The target is the K structural protein, or possibly one domain of it. Its binding site is made mostly of loops, with a short helical stretch and a little strand.

Target sequence: MSTDISVRSSSYQVEDRSWLVGTHGTDVTPSVTLDISKFTQNTHYPNGFIKSGTALGKVTATGLFGPYDNAASDGRETCVGLLFSSVRAIDTSTGSALTKVGGARFIHGAVNTANLPATVDANGKADLPLIVWL

The binder is a nanobody, and its starting sequence is our first working design: QVQLQESGGGLVQPGGSLRLSCAASGSDFSLNAMGWYRQTPGNQRELVATIHDEGKEYYADSLKGRFTISRENAENTVYLQMNSLKPEDTAIYYCKYLEFDYYDPIGSYWGQGTQVTVSS

Modelled complex:
């Protein structure tokens, strides 16, 4: 009869943490709550996931986290970490963006900059003095 | 609440020098970084230099050699020595305080800015 029952089992993104050099700093990764409305689907989660290594900023008024953006004025102009593990940003039942998603921040250690999902500018790197940018 | 007070800006001729200072006051300062950024109208803030409380310094590449950042930890004060000033250095200079809870970078504070004007 039907042969298609296994098609949906591969919906999860494989984690690509190639930006991380070694294991230093991986045992202390503070929790965050991401405000998905601050992210843009085509830029930050085109396949439904926000990639690990995405630079984060904190919205001062809410304490929620969005993408680091040097041009922002809501607190996200300060880089406060890299997303440690990729997170799903889309509700799989509706296809719509989620509103808030839990995650973790990488704040201390070594990073292979060539493997980051997006370039972190000089201002963002200066905000994270406990990261060695290789 | 951290409060930042910048001083030392002003008008100077090309080739001159200025020394900016920024004093932080308020809550606990056990681990922090401080720095200077500058902004001209219509542009984003530009990194000038930062210094961590253990003394590690970072500079914008284009300013290396002319500007020197230093800090006095006993008074939570950061200094920017600006030498060989050019008209292009004209900007509002902002002090930034990066706040940490241990290793956790939890946010930042900005000063009100001090005007530096370099003109003949």
């Amino acid at each position: 009869m039907s042969t298609d029952i296994s098609v949906r089992s591969s919906s999860y993104q494989v984690e690509d943490r190639s930006w991380l050099v070694g294991t230093h700093g991986t045992d202390v990764t503070p929790s965050v709550t991401l405000d998905i409305s601050k992210f843009t689907q085509n830029t930050h989660y085109p396949n439904g996931f926000i990639k690990s290594g995405t630079a984060l900023g904190k919205v001062t008024a809410t304490g929620l986290f969005g993408p680091y953006d040097n041009a922002a004025s809501d607190g996200r102009e300060t880089c406060v970490g890299l997303l440690f593990s990729s997170v799903r940003a889309i509700d799989t039942s509706t296809g719509s963006a989620l509103t808030k998603v839990g995650g973790a921040r990488f704040i201390h250690g070594a990073v292979n900059t060539a493997n980051l999902p997006a370039t972190v500018d000089a201002n963002g790197k200066a905000d994270l003095p406990l990261i060695v940018w290789l | 609440q951290v409060q930042l007070q910048e001083s030392g800006g002003g008008l100077v001729q090309p080739g001159g020098s200025l020394r900016l200072s920024c004093a932080a006051s308020g809550s606990d300062f056990s681990l922090n970084a401080m720095g200077w950024y500058r902004q001209t109208p219509g542009n984003q803030r530009e990194l000038v230099a930062t210094i961590h409380d253990e003394g590690k310094e970072y500079y914008a590449d284009s300013l290396k050699g002319r500007f020197t950042i230093s800090r006095e930890n006993a008074e939570n004060t950061v200094y920017l020595q600006m030498n060989s000033l050019k008209p292009e250095d004209t900007a509002i200079y902002y002090c930034k305080y990066l706040e940490f809870d241990y290793y956790d970078p939890i946010g930042s504070y900005w000063g009100q800015g001090t005007q530096v004007t370099v003109s003949s």

Residues are numbered sequentially along each chain, not by an antibody scheme. Every complex here is a computed model, and every outcome a prediction rather than a measurement.

At the start, the binder's framework meets target N70, A71 and the helix around N123. CDR2 touches target P129, while CDR3 reaches target T78, V80, R105 and D127.

We begin in CDR3 with L98->I and P105->M. Basically, the pair pushes predicted binding sharply downward. Binder L98 lies against target D127, and binder P105 rests on target V80 and I107, with a backbone hydrogen bond to target R105. The mutant cannot be placed reliably. Losing proline's rigidity may unsettle the loop, but the two effects cannot be separated.

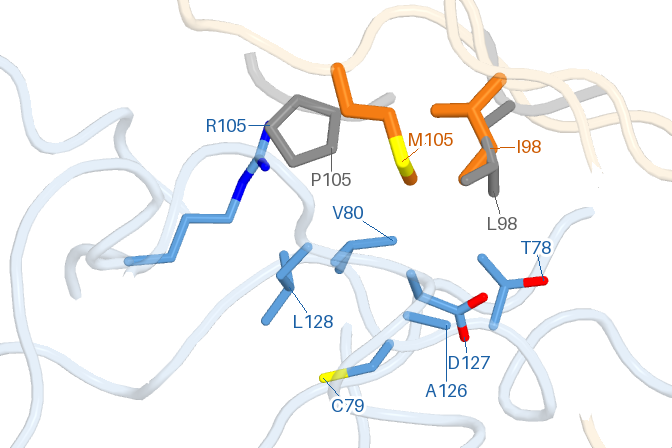
P105->M and L98->I near target V80, R105 and D127, with old side chains gray, new ones orange and target residues blue. Only one of the repeated predictions is pictured each time, with dashes for its possible hydrogen bonds; the discussion ignores those that don't recur across predictions.

With Y58->H in CDR2 and L98->I and G107->K in CDR3, the binder is predicted to fall far short of the working design. Binder Y58 has no consistent contact beforehand, and G107 only grazes target V80. Lysine may be too bulky there, though no trustworthy pose emerges to check this.

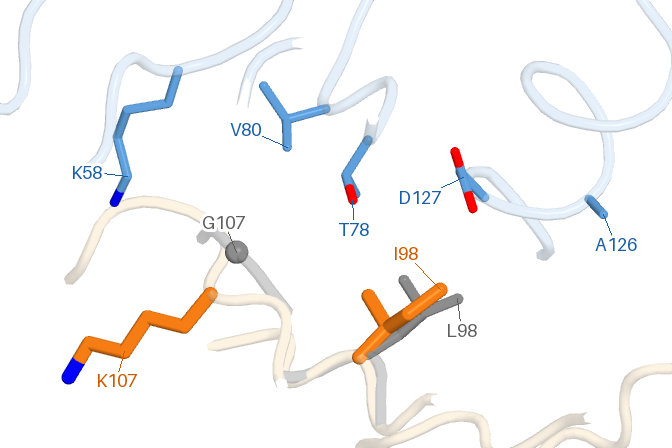
L98->I and G107->K laid onto the earlier pose, near target K58, V80 and D127.

As a result of L98->V and Y103->D in CDR3, predicted affinity decreases. Aspartate keeps tyrosine's contact with target L130 and adds a hydrogen bond to target H108, while binder K56 gains one to the target P129 backbone. However, the shorter valine lets go of target D127, and binder D104 leaves target P30. These losses may outweigh the gains.

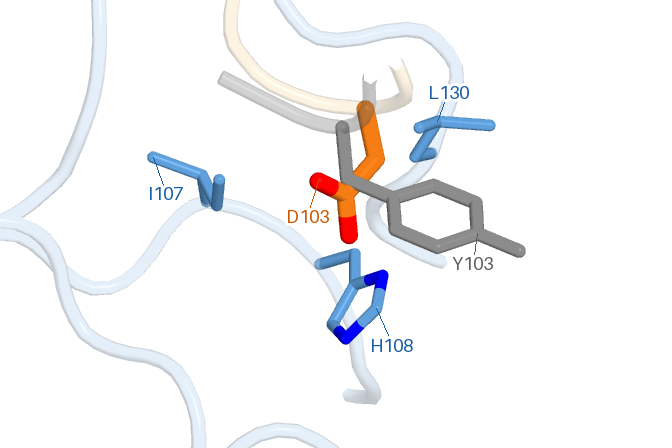
Y103->D beside target I107, H108 and L130.

Next, F100->W, P105->A and S108->N drive modeled binding far downward, leaving no dependable pose. Three CDR3 contacts are altered at once: F100 on target P129, P105 on target V80 and I107, and the S108 hydrogen bond to target T78. Any of them could account for the drop.

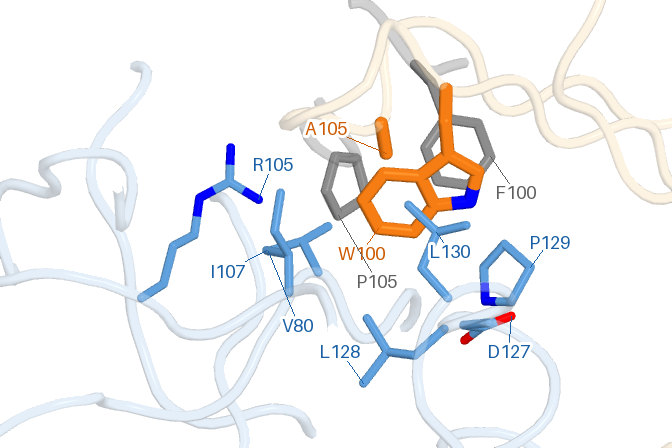
F100->W and P105->A near target V80, I107 and P129.

With K96->R alone, the binder is expected to underperform the working design badly. This CDR3 lysine forms a salt bridge with target D127 and a hydrogen bond with target T78. Arginine keeps the charge yet gives no reliable complex, suggesting that its broad, flat tip fits poorly where lysine's compact amine sits.

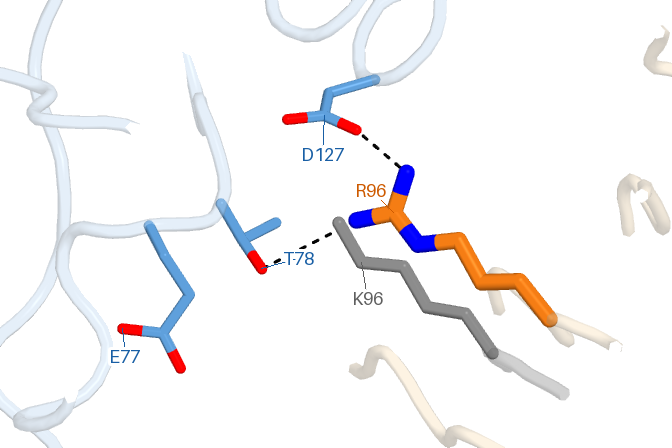
K96->R beside target E77, T78 and D127.

Still building on the starting sequence, we try A33->S in CDR1 and I106->L in CDR3, and predicted affinity increases. Serine gives up alanine's faint touch on target P129, and leucine retains the backbone hydrogen bond to target K58. The contacts do not explain the gain. Both mutations enter the working design.

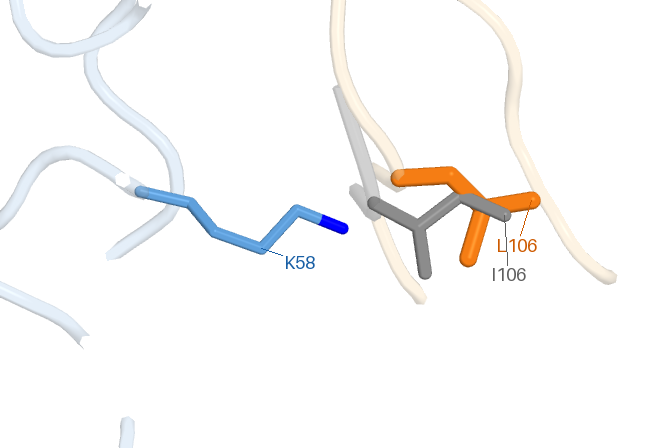
I106->L beside target K58.

In CDR2, H52->Y pushes computed binding upward and is kept. Both rings lie against target P129, but tyrosine also hydrogen bonds to the backbone of target A126. Its longer reach and terminal hydroxyl plausibly let one side chain do both jobs.

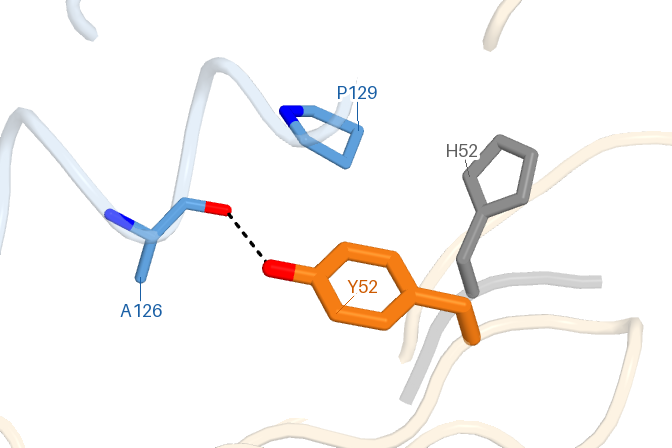
H52->Y beside target A126 and P129.

With Y58->S and F100->I in place, the modeled binder trails the working design. Binder Y58 by now rests on target A126, a contact serine loses, while isoleucine still meets target P129. Binder Y52 picks up target L130 but loses its hydrogen bond, K96 loses its bond to target T78, and L47 stops packing against target N123. Removing two aromatic rings may loosen their neighbors.

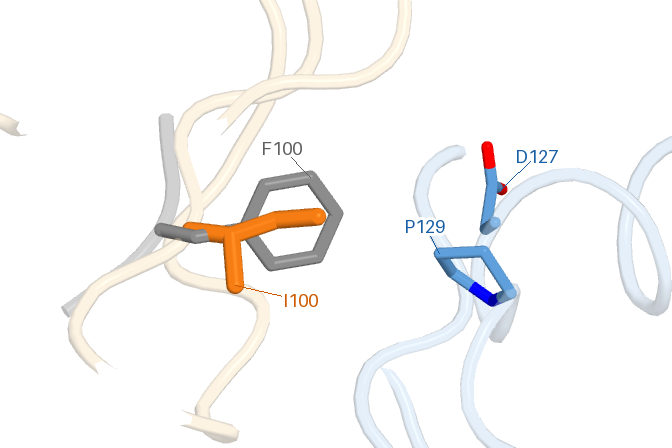
F100->I beside target D127 and P129.

As a result of D28->I in CDR1, expected affinity decreases. Neither side chain has a lasting target contact. Binder L106 loses its backbone hydrogen bond to target K58, so the effect may be indirect. The working design stays unchanged.

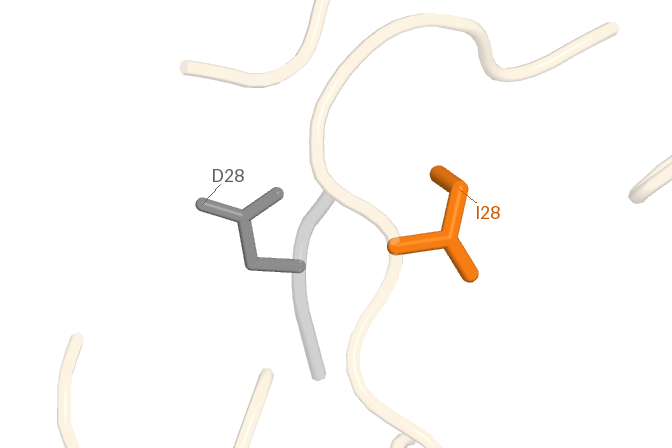
D28->I, with the old binder laid onto the new pose and no target residue close enough to draw.

Together, L31->I in CDR1 and L98->I move predicted binding upward, and both are carried forward. Binder position 31 stays off the target, while I98 now touches target T78 as well as D127. Binder Y37 gains a hydrogen bond to target D127, Q44 packs against target N70, and Y52 trades its hydrogen bond for contact with target L130. Neither mutation is isolated, but the earlier losses with I98 now seem more likely to reflect its companions.

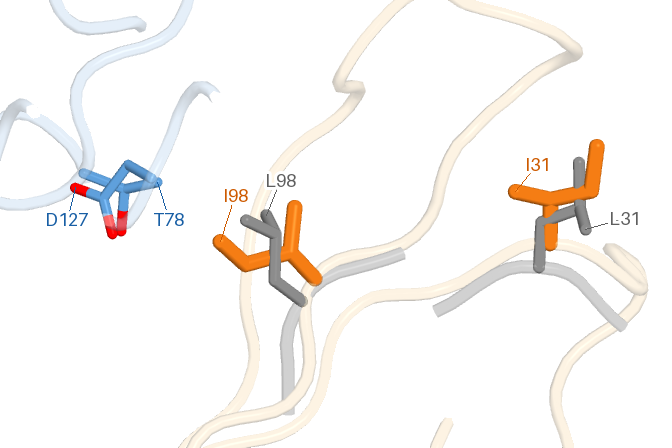
L98->I and L31->I, with target T78 and D127.

With D28->I, F100->Y and Y103->G in place, the binder is predicted to outbind the working design, and replaces it. Y100 keeps target P129 and adds packing and a hydrogen bond to the backbone at target D127. G103 only brushes target I107 and L130. Binder Y52 swaps target L130 for its former bond to target A126, and P105 reaches target L128, while Y37 and K56 lose hydrogen bonds. The new hydroxyl is an attractive but unproven explanation, especially as D28->I was unfavorable alone.

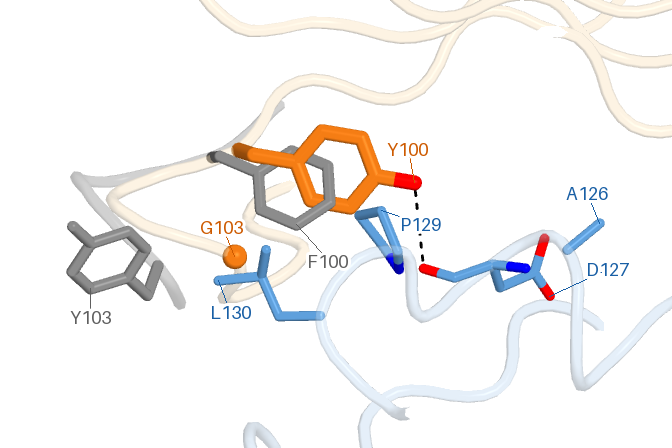
F100->Y and Y103->G near target D127, P129 and L130.

Following Y100->W and S108->D, computed affinity falls steeply, with no credible pose. The binder loses the hydroxyls that bond to target D127 and T78. Tryptophan may be too large, or aspartate may be repelled by the acidic target residues E77 and D127.

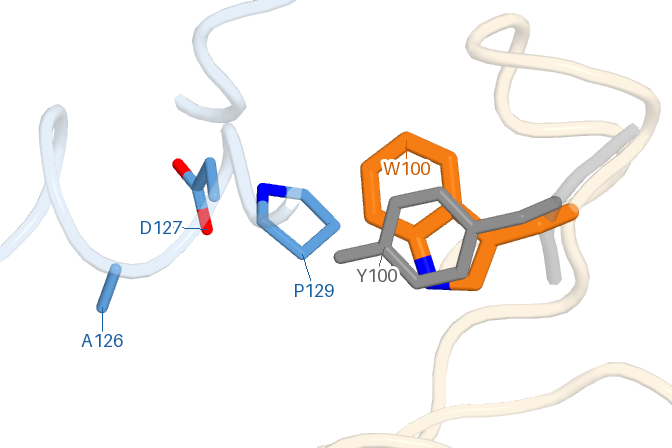
Y100->W beside target A126, D127 and P129.

On its own, Y100->P sends predicted binding far downward, and the complex becomes uncertain. Proline has neither the aromatic ring that covers target P129 nor the hydroxyl that reaches target D127. It also restricts the backbone and may distort CDR3.

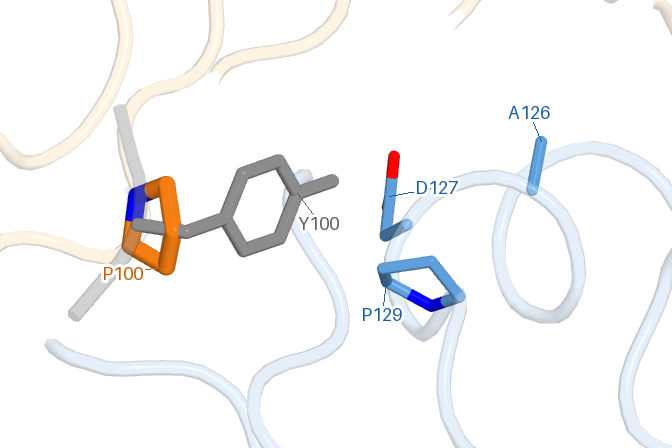
Y100->P laid onto the earlier pose, near target A126, D127 and P129.

Carrying T50->G in CDR2 and I98->F, the binder is expected to lag far behind the working design. T50 only skims target A126, whereas I98 sits against target D127. No reliable pose results. Phenylalanine could crowd this spot, or glycine could make the binder too flexible.

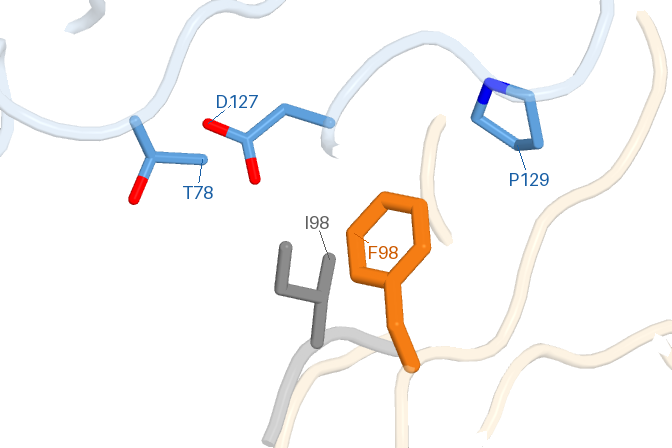
I98->F beside target T78, D127 and P129.

As a result of T50->V and K56->V in CDR2 and D104->E in CDR3, modeled affinity decreases. The longer glutamate keeps the salt bridge to target R105 and contact with target I107, and adds packing on target P30 and R105. Binder V50 still skims target A126, and V56 loses a faint touch on target P129. These contacts do not readily explain the decline.

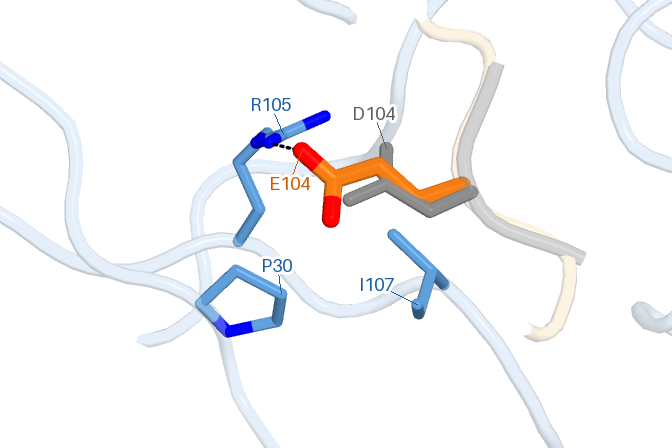
D104->E beside target P30, R105 and I107.

Basically, I31->N and Y52->R push predicted binding downward. Binder position 31 remains out of contact. Arginine still lies on target P129 but lacks tyrosine's hydrogen bond to target A126. That loss may contribute, though asparagine could also disturb CDR1.

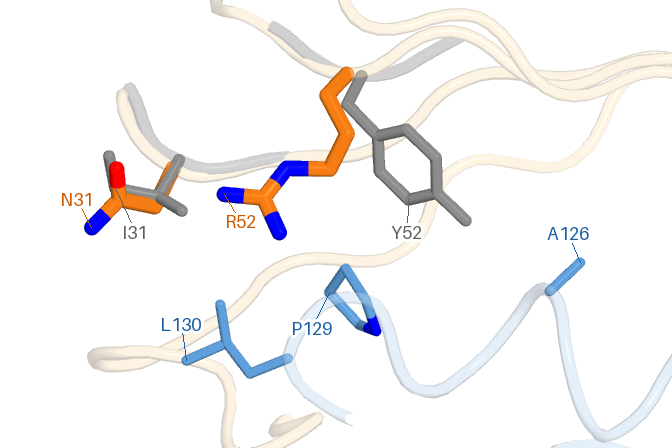
Y52->R and I31->N, with target A126, P129 and L130.

With G103->I and S108->I in place, the binder is predicted to underperform the working design by a wide margin. Binder I103 merely grazes target P30, and I108 touches target T78 without serine's hydrogen bond. Packing is also lost between binder Y37, D104 and P105 and target N123, I107 and L128, respectively. The missing hydroxyl, the added bulk or both may be responsible.

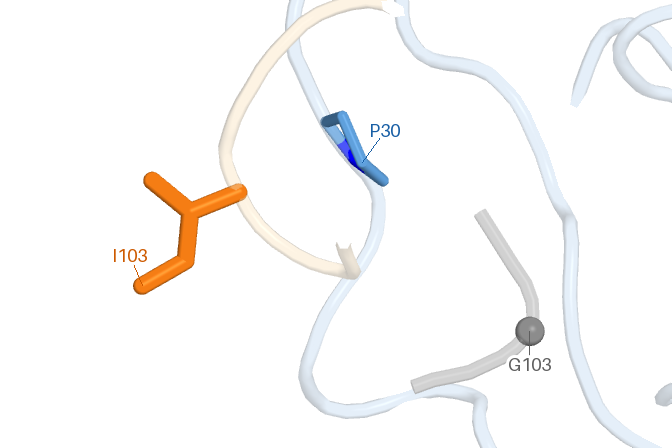
G103->I near target P30, with the old binder laid onto the new pose.

The best design overall carries D28->I, L31->I, A33->S, H52->Y, L98->I, F100->Y, Y103->G and I106->L. It is predicted to bind far better than the start, with a confidently modeled interface.

Final sequence: QVQLQESGGGLVQPGGSLRLSCAASGSIFSINSMGWYRQTPGNQRELVATIYDEGKEYYADSLKGRFTISRENAENTVYLQMNSLKPEDTAIYYCKYIEYDYGDPLGSYWGQGTQVTVSS

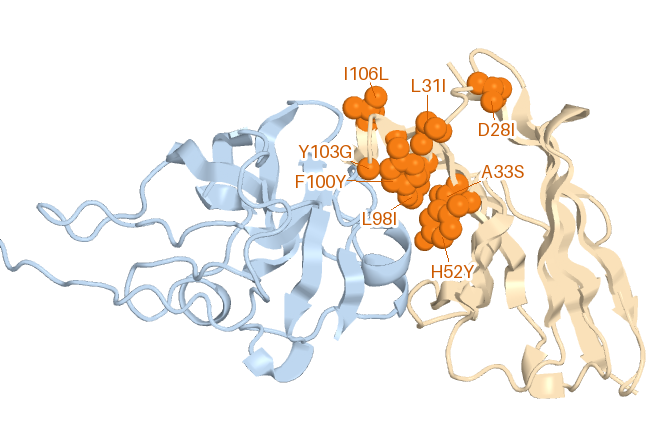
The whole final complex, with the target pale blue, the binder pale orange and side chains that differ from the start as orange spheres.

What does this target want? The predictions favor a close fit around target T78 and D127: lysine at binder position 96, a medium aliphatic side chain such as isoleucine at 98, and a small hydroxyl at 108. They favor tyrosines at binder 52 and 100, which cover target P129 while bonding to nearby backbone. Binder D104 supplies an acid for target R105, and binder P105 a compact nonpolar ring for target V80 and L128. Binder Y58 and the framework residues Y37, Q44, R45, L47 and W110 complete the interface, though the framework is untested.

The clearest things to avoid are arginine at binder 96 and proline at 100, each very costly to predicted binding on its own. The predictions also disfavor replacing binder P105 or S108, or placing phenylalanine at 98 or tryptophan at 100, although that evidence comes only from combined mutations.